Scientist: What is the starting design, and how does it sit?

The target, a peptidase A2 domain-containing protein from Actinomycetota: MAQPTRAPGQRRHVPGSALRRRGAGRGTHVKFSFLELPGQPLPLARPVVPVQVEDLQDAPQLCLVDTGSTHNRFGAWLARAVGIDLSEIEPVQIALGGGLTSAFHTRADLTIAGTRYDAPVTFCDPWPYAFHLLGQEGFLRYFRLEVCAAEFWLDLTPE

The starting minibinder: SEELNRAARIAKKIAEKSPRKDVEVIEENGWVRVKAGGRGQVALRPDGKYPSINPEEDEDEAIELAKKLIEKLREEQ

Folding the sequences together gives this model.
């Protein structure tokens, strides 16, 4: 097994740009470089992936990979942008970002790393972030995740 | 960079047409942000990718601003 956390040969300045596709094992995997998120107090690159929600192909959303979140959580503004009606959904109050938010549980098509699938999602209002969250239900159940924070990349393989 | 400077110029032109009084365009860590007050309404990369929206108020305005920014950034490529 290759050294997954850190190569002694230094950083080759190359995390995340090589896309590997394989038909063997669990299917094609995709590597992503960490990115700095806007509006954050620390200019630290974070493990993020682009996600297309529904048919919004020209505006994929940045989502933080958050293994501590039970669900995929999106700002409710995104539901409006893609035409998902939340008015008939009974919200659940949850704690988020140091406050309370109304969480609307539903489903949406997500396209992540070239794979489109129907997923449970949560839209939240108010939404305190300039990015969204990918959690356990609807994301980590569907992908094998490998993270090398020392080299600022993550790798997703569909399960 | 030239792409970031271009994107900021486009954002400033669009922001000048906003009815909001406290709109500011800043460049931050490779992002172009259009802020209202102390929080960003929209942020995106110079090529219009990955629009990030944080509209605590005026959601419709933030969505429309993002659409205009994306359109103009891609139109002038």
């Amino acid at each position: 097994m290759a050294q997954p956390t850190r190569a002694p040969g230094q950083r080759r300045h190359v995390p995340g740009s090589a896309l590997r596709r394989r038909g063997a094992g669990r299917g094609t995997h995709v590597k992503f470089s960490f990115l700095e998120l806007p509006g954050q107090p620390l200019p630290l690159a974070r493990p993020v992936v682009p996600v297309q929600v529904e048919d919004l192909q020209d505006a994929p959303q940045l989502c933080l990979v958050d293994t501590g979140s039970t669900h995929n959580r999106f700002g409710a503004w995104l539901a409006r942008a893609v035409g998902i009606d939340l008015s008939e959904i009974e919200p659940v109050q949850i704690a988020l970002g140091g406050g309370l938010t109304s969480a609307f549980h539903t489903r949406a098509d997500l396209t992540i790393a070239g794979t489109r699938y129907d997923a449970p999602v949560t839209f939240c209002d108010p939404w305190p972030y300039a990015f969204h969250l990918l959690g356990q239900e609807g994301f980590l159940r569907y992908f094998r995740l490998e993270v090398c924070a020392a080299e600022f990349w993550l790798d997703l393989t569909p399960e | 960079s030239e792409e970031l400077n271009r994107a900021a110029r486009i954002a400033k032109k669009i922001a000048e047409k906003s009815p909001r009084k406290d709109v500011e365009v800043i460049e931050e860590n490779g992002w172009v942000r259009v802020k209202a007050g102390g929080r960003g309404q929209v942020a995106l990369r110079p090529d219009g990718k990955y629009p990030s929206i944080n509209p605590e108020e005026d959601e419709d305005e933030a969505i429309e601003l993002a659409k205009k920014l994306i359109e103009k950034l891609r139109e002038e490529q």

Colleague: Structures and binding outcomes alike are computed by a prediction model, not measured. Binder W31 lies against target P38 and L62 and hydrogen-bonds to the backbone of E36. The binder's fourth strand runs past target P50, A59, P60 and A130, while its second helix meets target W77, R80 and D58. Each step makes binder substitutions in the template, the best design so far.

Scientist: What about P to V at position 51, in that strand, which rests on target A59?

Colleague: Computed binding goes up sharply, and this becomes the template. V51 forms backbone hydrogen bonds with target P60 and L62, and binder Y50 gains one to target V48. Valine suits strands and supplies the backbone NH that proline lacks, which probably allows the pairing.

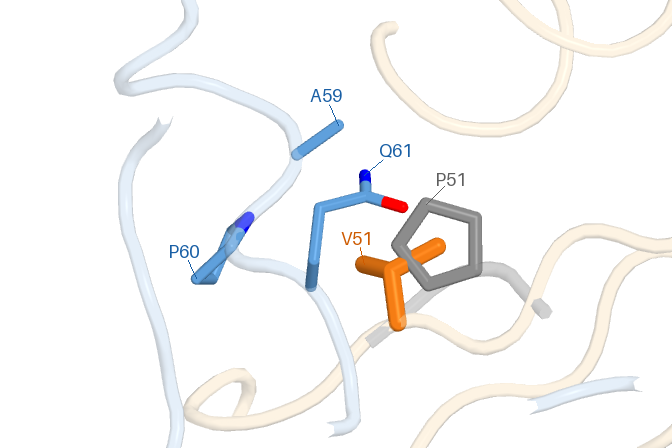
P to V at 51 by target A59, P60 and Q61, with the old side chain gray, the new orange and the target blue. Here and below, any dashes link polar atoms that lie close in one sampled model; only those that persist from model to model count as bonds in the text.

Scientist: Try E to R at 28 with Y to K at 50. E28 grazes target G39; Y50 nestles among target L35, V48, V49, P50 and L62.

Colleague: The predicted effect is strongly negative, with no reliable placement of the binder. Lysine plausibly suits that nonpolar patch poorly, though either substitution could contribute.

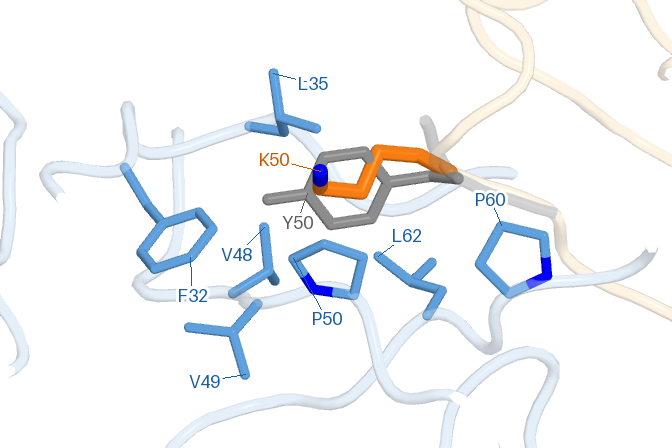
Y to K at 50, overlaid on the earlier pose, near target L35, V48 and L62.

Scientist: And E to R at 28 with A to S at 66, a helix residue skimming target D58?

Colleague: Predicted affinity is lower. R28 makes no lasting contact and S66 only brushes target D58 and A59, which explains little. The milder loss suggests that lysine at 50 mattered in the previous step.

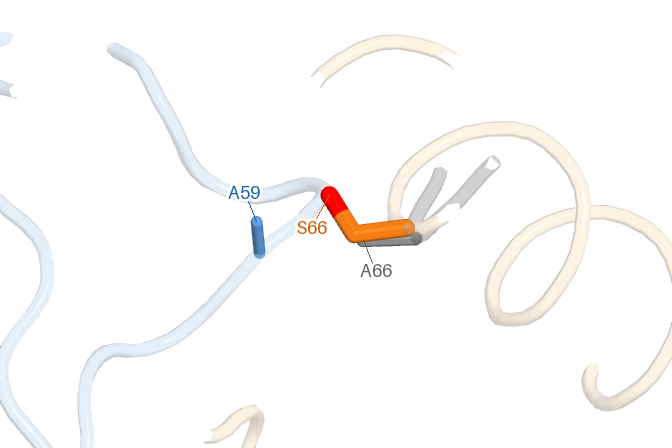
A to S at 66, beside target A59.

Scientist: In the second helix, E59 touches target W77 and forms a salt bridge with R80, while I70 grazes target D58. What of E to V at 59 and I to N at 70?

Colleague: The pair is predicted to be advantageous and joins the template. V59 gives up the salt bridge but stays against W77, and N70 hydrogen-bonds to the backbone of D58. A nonpolar group by the ring and an amide by the loop both make sense, but their shares are unknown.

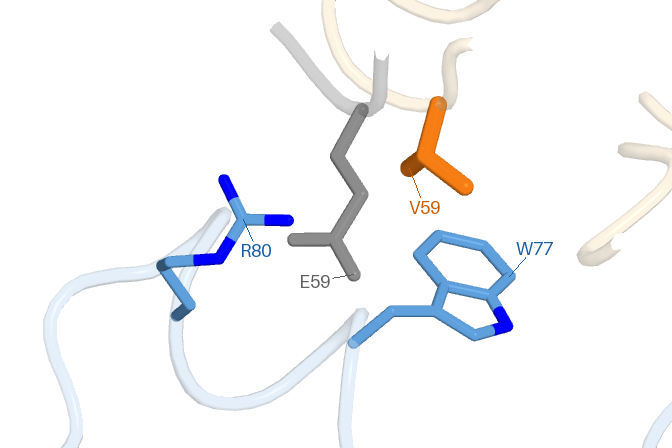
E to V at 59, with target W77 and R80.

Scientist: Next, K to S at 49 and R to T at 74? Loop residue K49 brushes target P50 and P60; R74 now has a salt bridge to target D58.

Colleague: Computed binding goes down steeply. Neither new residue keeps a steady contact. Threonine is short and uncharged, so the lost salt bridge is a plausible cause, though not an isolated one.

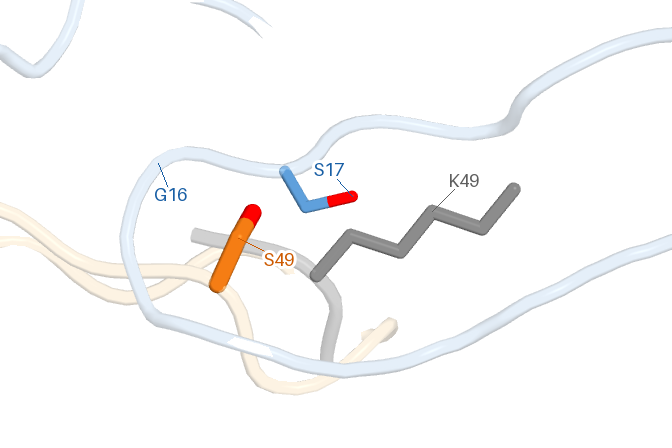
K to S at 49, the old binder overlaid on the new pose, with target G16 and S17.

Scientist: What about K to F at 49, plus I to L at 63, which leans on target W77?

Colleague: Predicted affinity is much lower. The binder shifts, L63 leaves W77, F49 only skims target P60, and binder W31 loses its hydrogen bond. Leucine's different branching may fit badly, but phenylalanine could also be responsible.

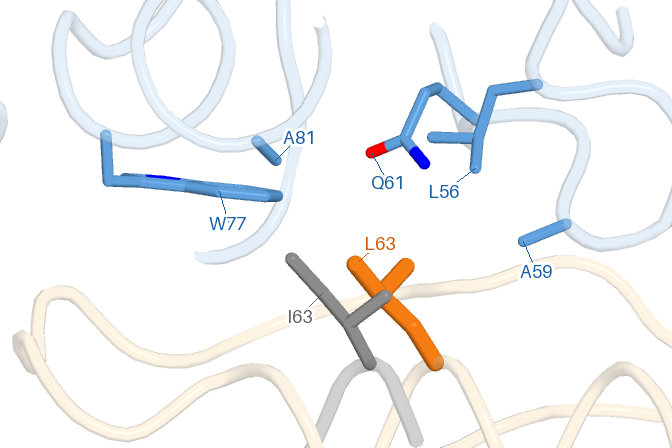
I to L at 63, among target L56, A59, Q61, W77 and A81.

Scientist: Suppose N goes to H at 70, where the amide bonds to target D58's backbone?

Colleague: That is predicted to be damaging. H70 touches D58 without the hydrogen bond, probably because the ring cannot match the amide's geometry.

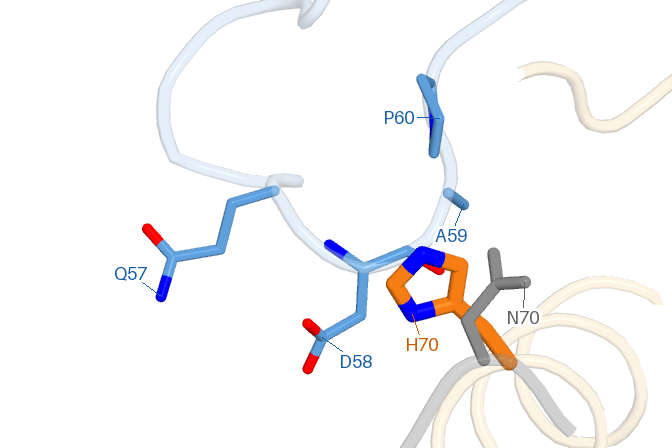
N to H at 70, beside target Q57 to P60.

Scientist: Take W to F at 31 and S to A at 52. Both touch target L62; W31 also covers P38 and bonds to E36, and S52 bonds to A130's backbone.

Colleague: The predicted effect is heavily negative, leaving the pose uncertain. Both substitutions remove a side-chain hydrogen-bond donor, so either might account for it.

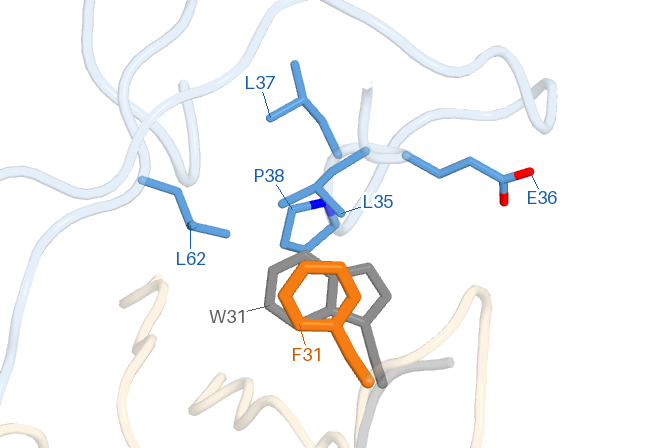
W to F at 31, near target E36, P38 and L62.

Scientist: And W to F at 31 alone, from the same contacts?

Colleague: Computed binding again falls far, without a dependable pose, so this substitution suffices. Phenylalanine is aromatic but smaller, and lacks the indole NH that likely ties tryptophan to target E36.

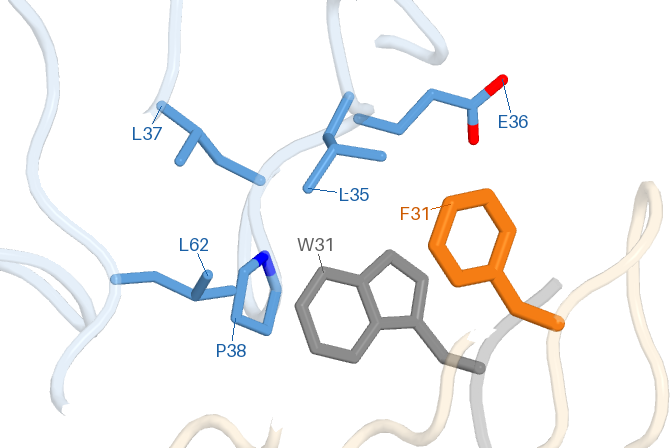
W to F at 31, facing target L35 to P38 and L62.

Scientist: What if W to F at 31 comes with K to E at 49, at the fringe of target P50 and P60?

Colleague: Predicted affinity is far lower, and the placement is unresolved. Since phenylalanine does that alone, this says little about glutamate.

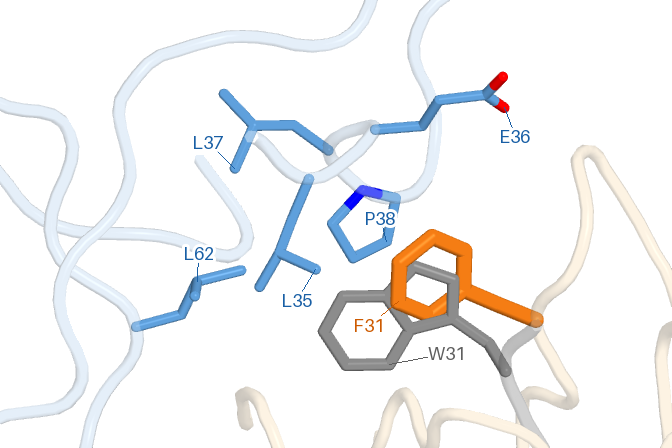
W to F at 31, with target L35, E36, L37, P38 and L62.

Scientist: Then K to E at 49 with R to F at 33, a strand residue grazing target G39?

Colleague: They are predicted to be severely damaging, with no trustworthy pose. Such light original contacts don't explain it. Losing two positive charges might matter, but that is conjecture.

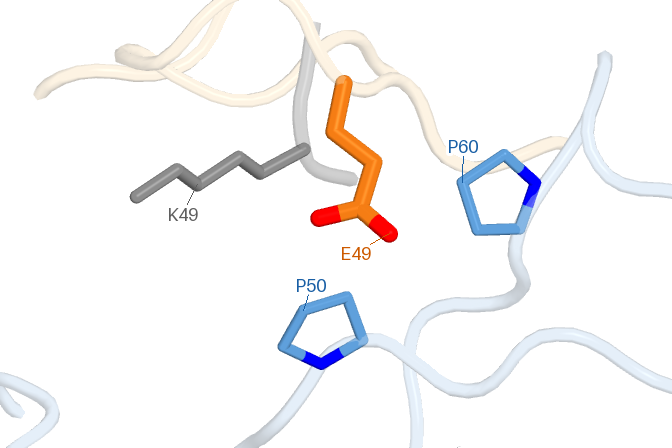
K to E at 49, near target P50 and P60.

Scientist: How about R to Y at 45 and Y to I at 50? Both touch target L35, and Y50 also bonds to target V48's backbone.

Colleague: Computed binding drops greatly, and no convincing pose emerges. Isoleucine is nonpolar but, like lysine, lacks tyrosine's ring and hydroxyl. Those features may be what counts, though position 45 clouds the inference.

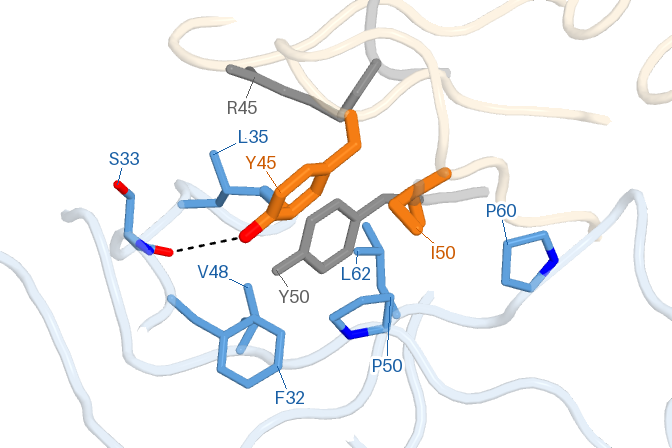
Y to I at 50 and R to Y at 45, near target L35, V48 and P50.

Scientist: Consider A to S at 43, in the third strand against target P38, with N to H at 70, target D58's partner.

Colleague: The predicted effect is negative. S43 still meets P38, while H70 again lacks the hydrogen bond. Histidine is unfavorable by itself, so serine's part is unclear.

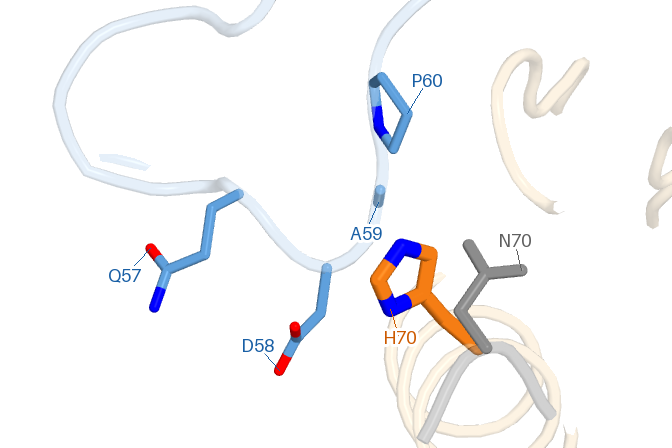
N to H at 70, with target Q57, D58, A59 and P60.

Scientist: And R to K at 33, by target G39, with N to Y at 70, by target D58?

Colleague: Predicted affinity is substantially lower. K33 still grazes G39. Y70 lies against target D58 and P60 without the hydrogen bond, and binder A43 loses target P38. A bulky ring at 70 is the likelier cause, though it is not tested alone.

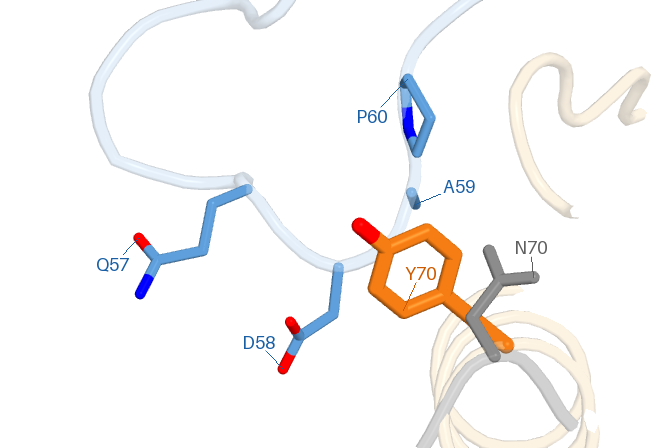
N to Y at 70, alongside target Q57 to P60.

Scientist: What about I to E at 53, in the fourth strand against target W77?

Colleague: It is predicted to be very damaging, and the binder finds no clear position. Putting a carboxylate in this hydrophobic contact probably costs too much in lost hydration.

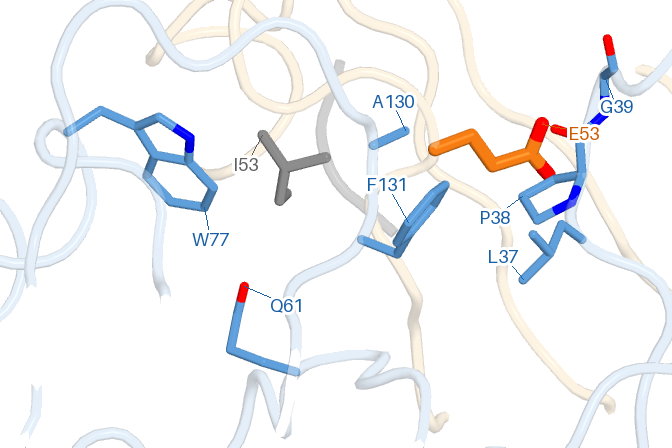
I to E at 53, overlaid on the earlier pose, near target Q61, W77 and F131.

Scientist: And I to V at that position, with E to M at 71, which has no regular target contact?

Colleague: Computed binding goes down. V53 still reaches target W77, and M71 stays clear of the target. Valine may fill the space less fully, although methionine could contribute.

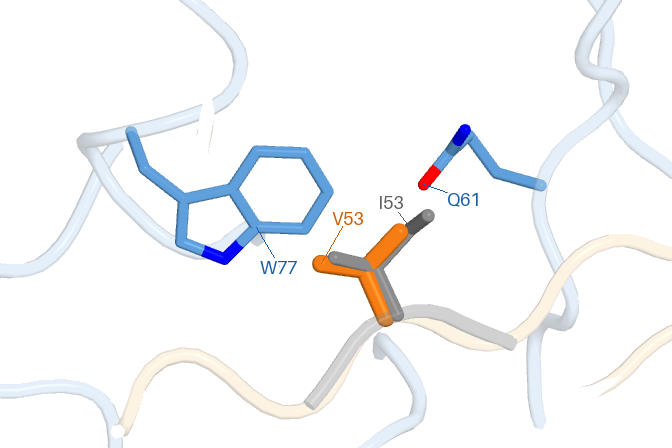
I to V at 53, with target Q61 and W77.

Scientist: What of V to I at 51, which touches target A59 and P60 and pairs with the target's backbone?

Colleague: The predicted effect is negative. I51 keeps those contacts and bonds, while binder P55 loses target Y129. The extra carbon may nudge the fit, but the contacts give no clear explanation.

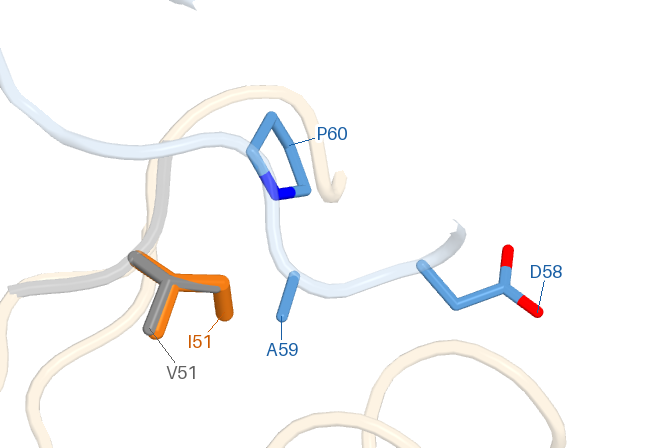
V to I at 51, beside target D58, A59 and P60.

Scientist: Which design comes out best?

Colleague: The one carrying P to V at 51, E to V at 59 and I to N at 70. Its modelled interface is confident, and its predicted affinity is far higher than at the start.

Its sequence: SEELNRAARIAKKIAEKSPRKDVEVIEENGWVRVKAGGRGQVALRPDGKYVSINPEEDVDEAIELAKKLNEKLREEQ

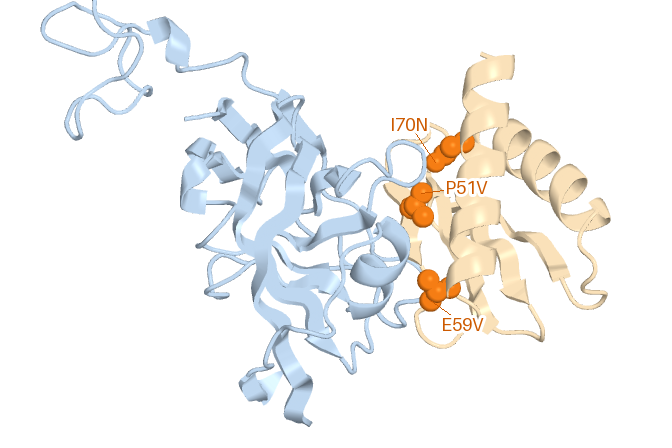
The final complex, target pale blue and binder pale orange, with changed side chains as orange spheres.

Scientist: So what does this target want from a binder?

Colleague: The predictions favor a strand that pairs with target P60 and L62, with valine at binder position 51 over proline or isoleucine. They favor tryptophan at 31, covering target P38 and L62 while bonding to E36, and hydrophobic isoleucine at 53 against target W77. At 70, asparagine suits the backbone of target D58.

Evidence from paired substitutions is less certain, but supports binder Y50 on the nonpolar patch around target V48, binder V59 and I63 against target W77, and binder R74 opposite target D58. The predictions argue against a negative charge at 53, rings at 70, and trading tryptophan at 31 for phenylalanine.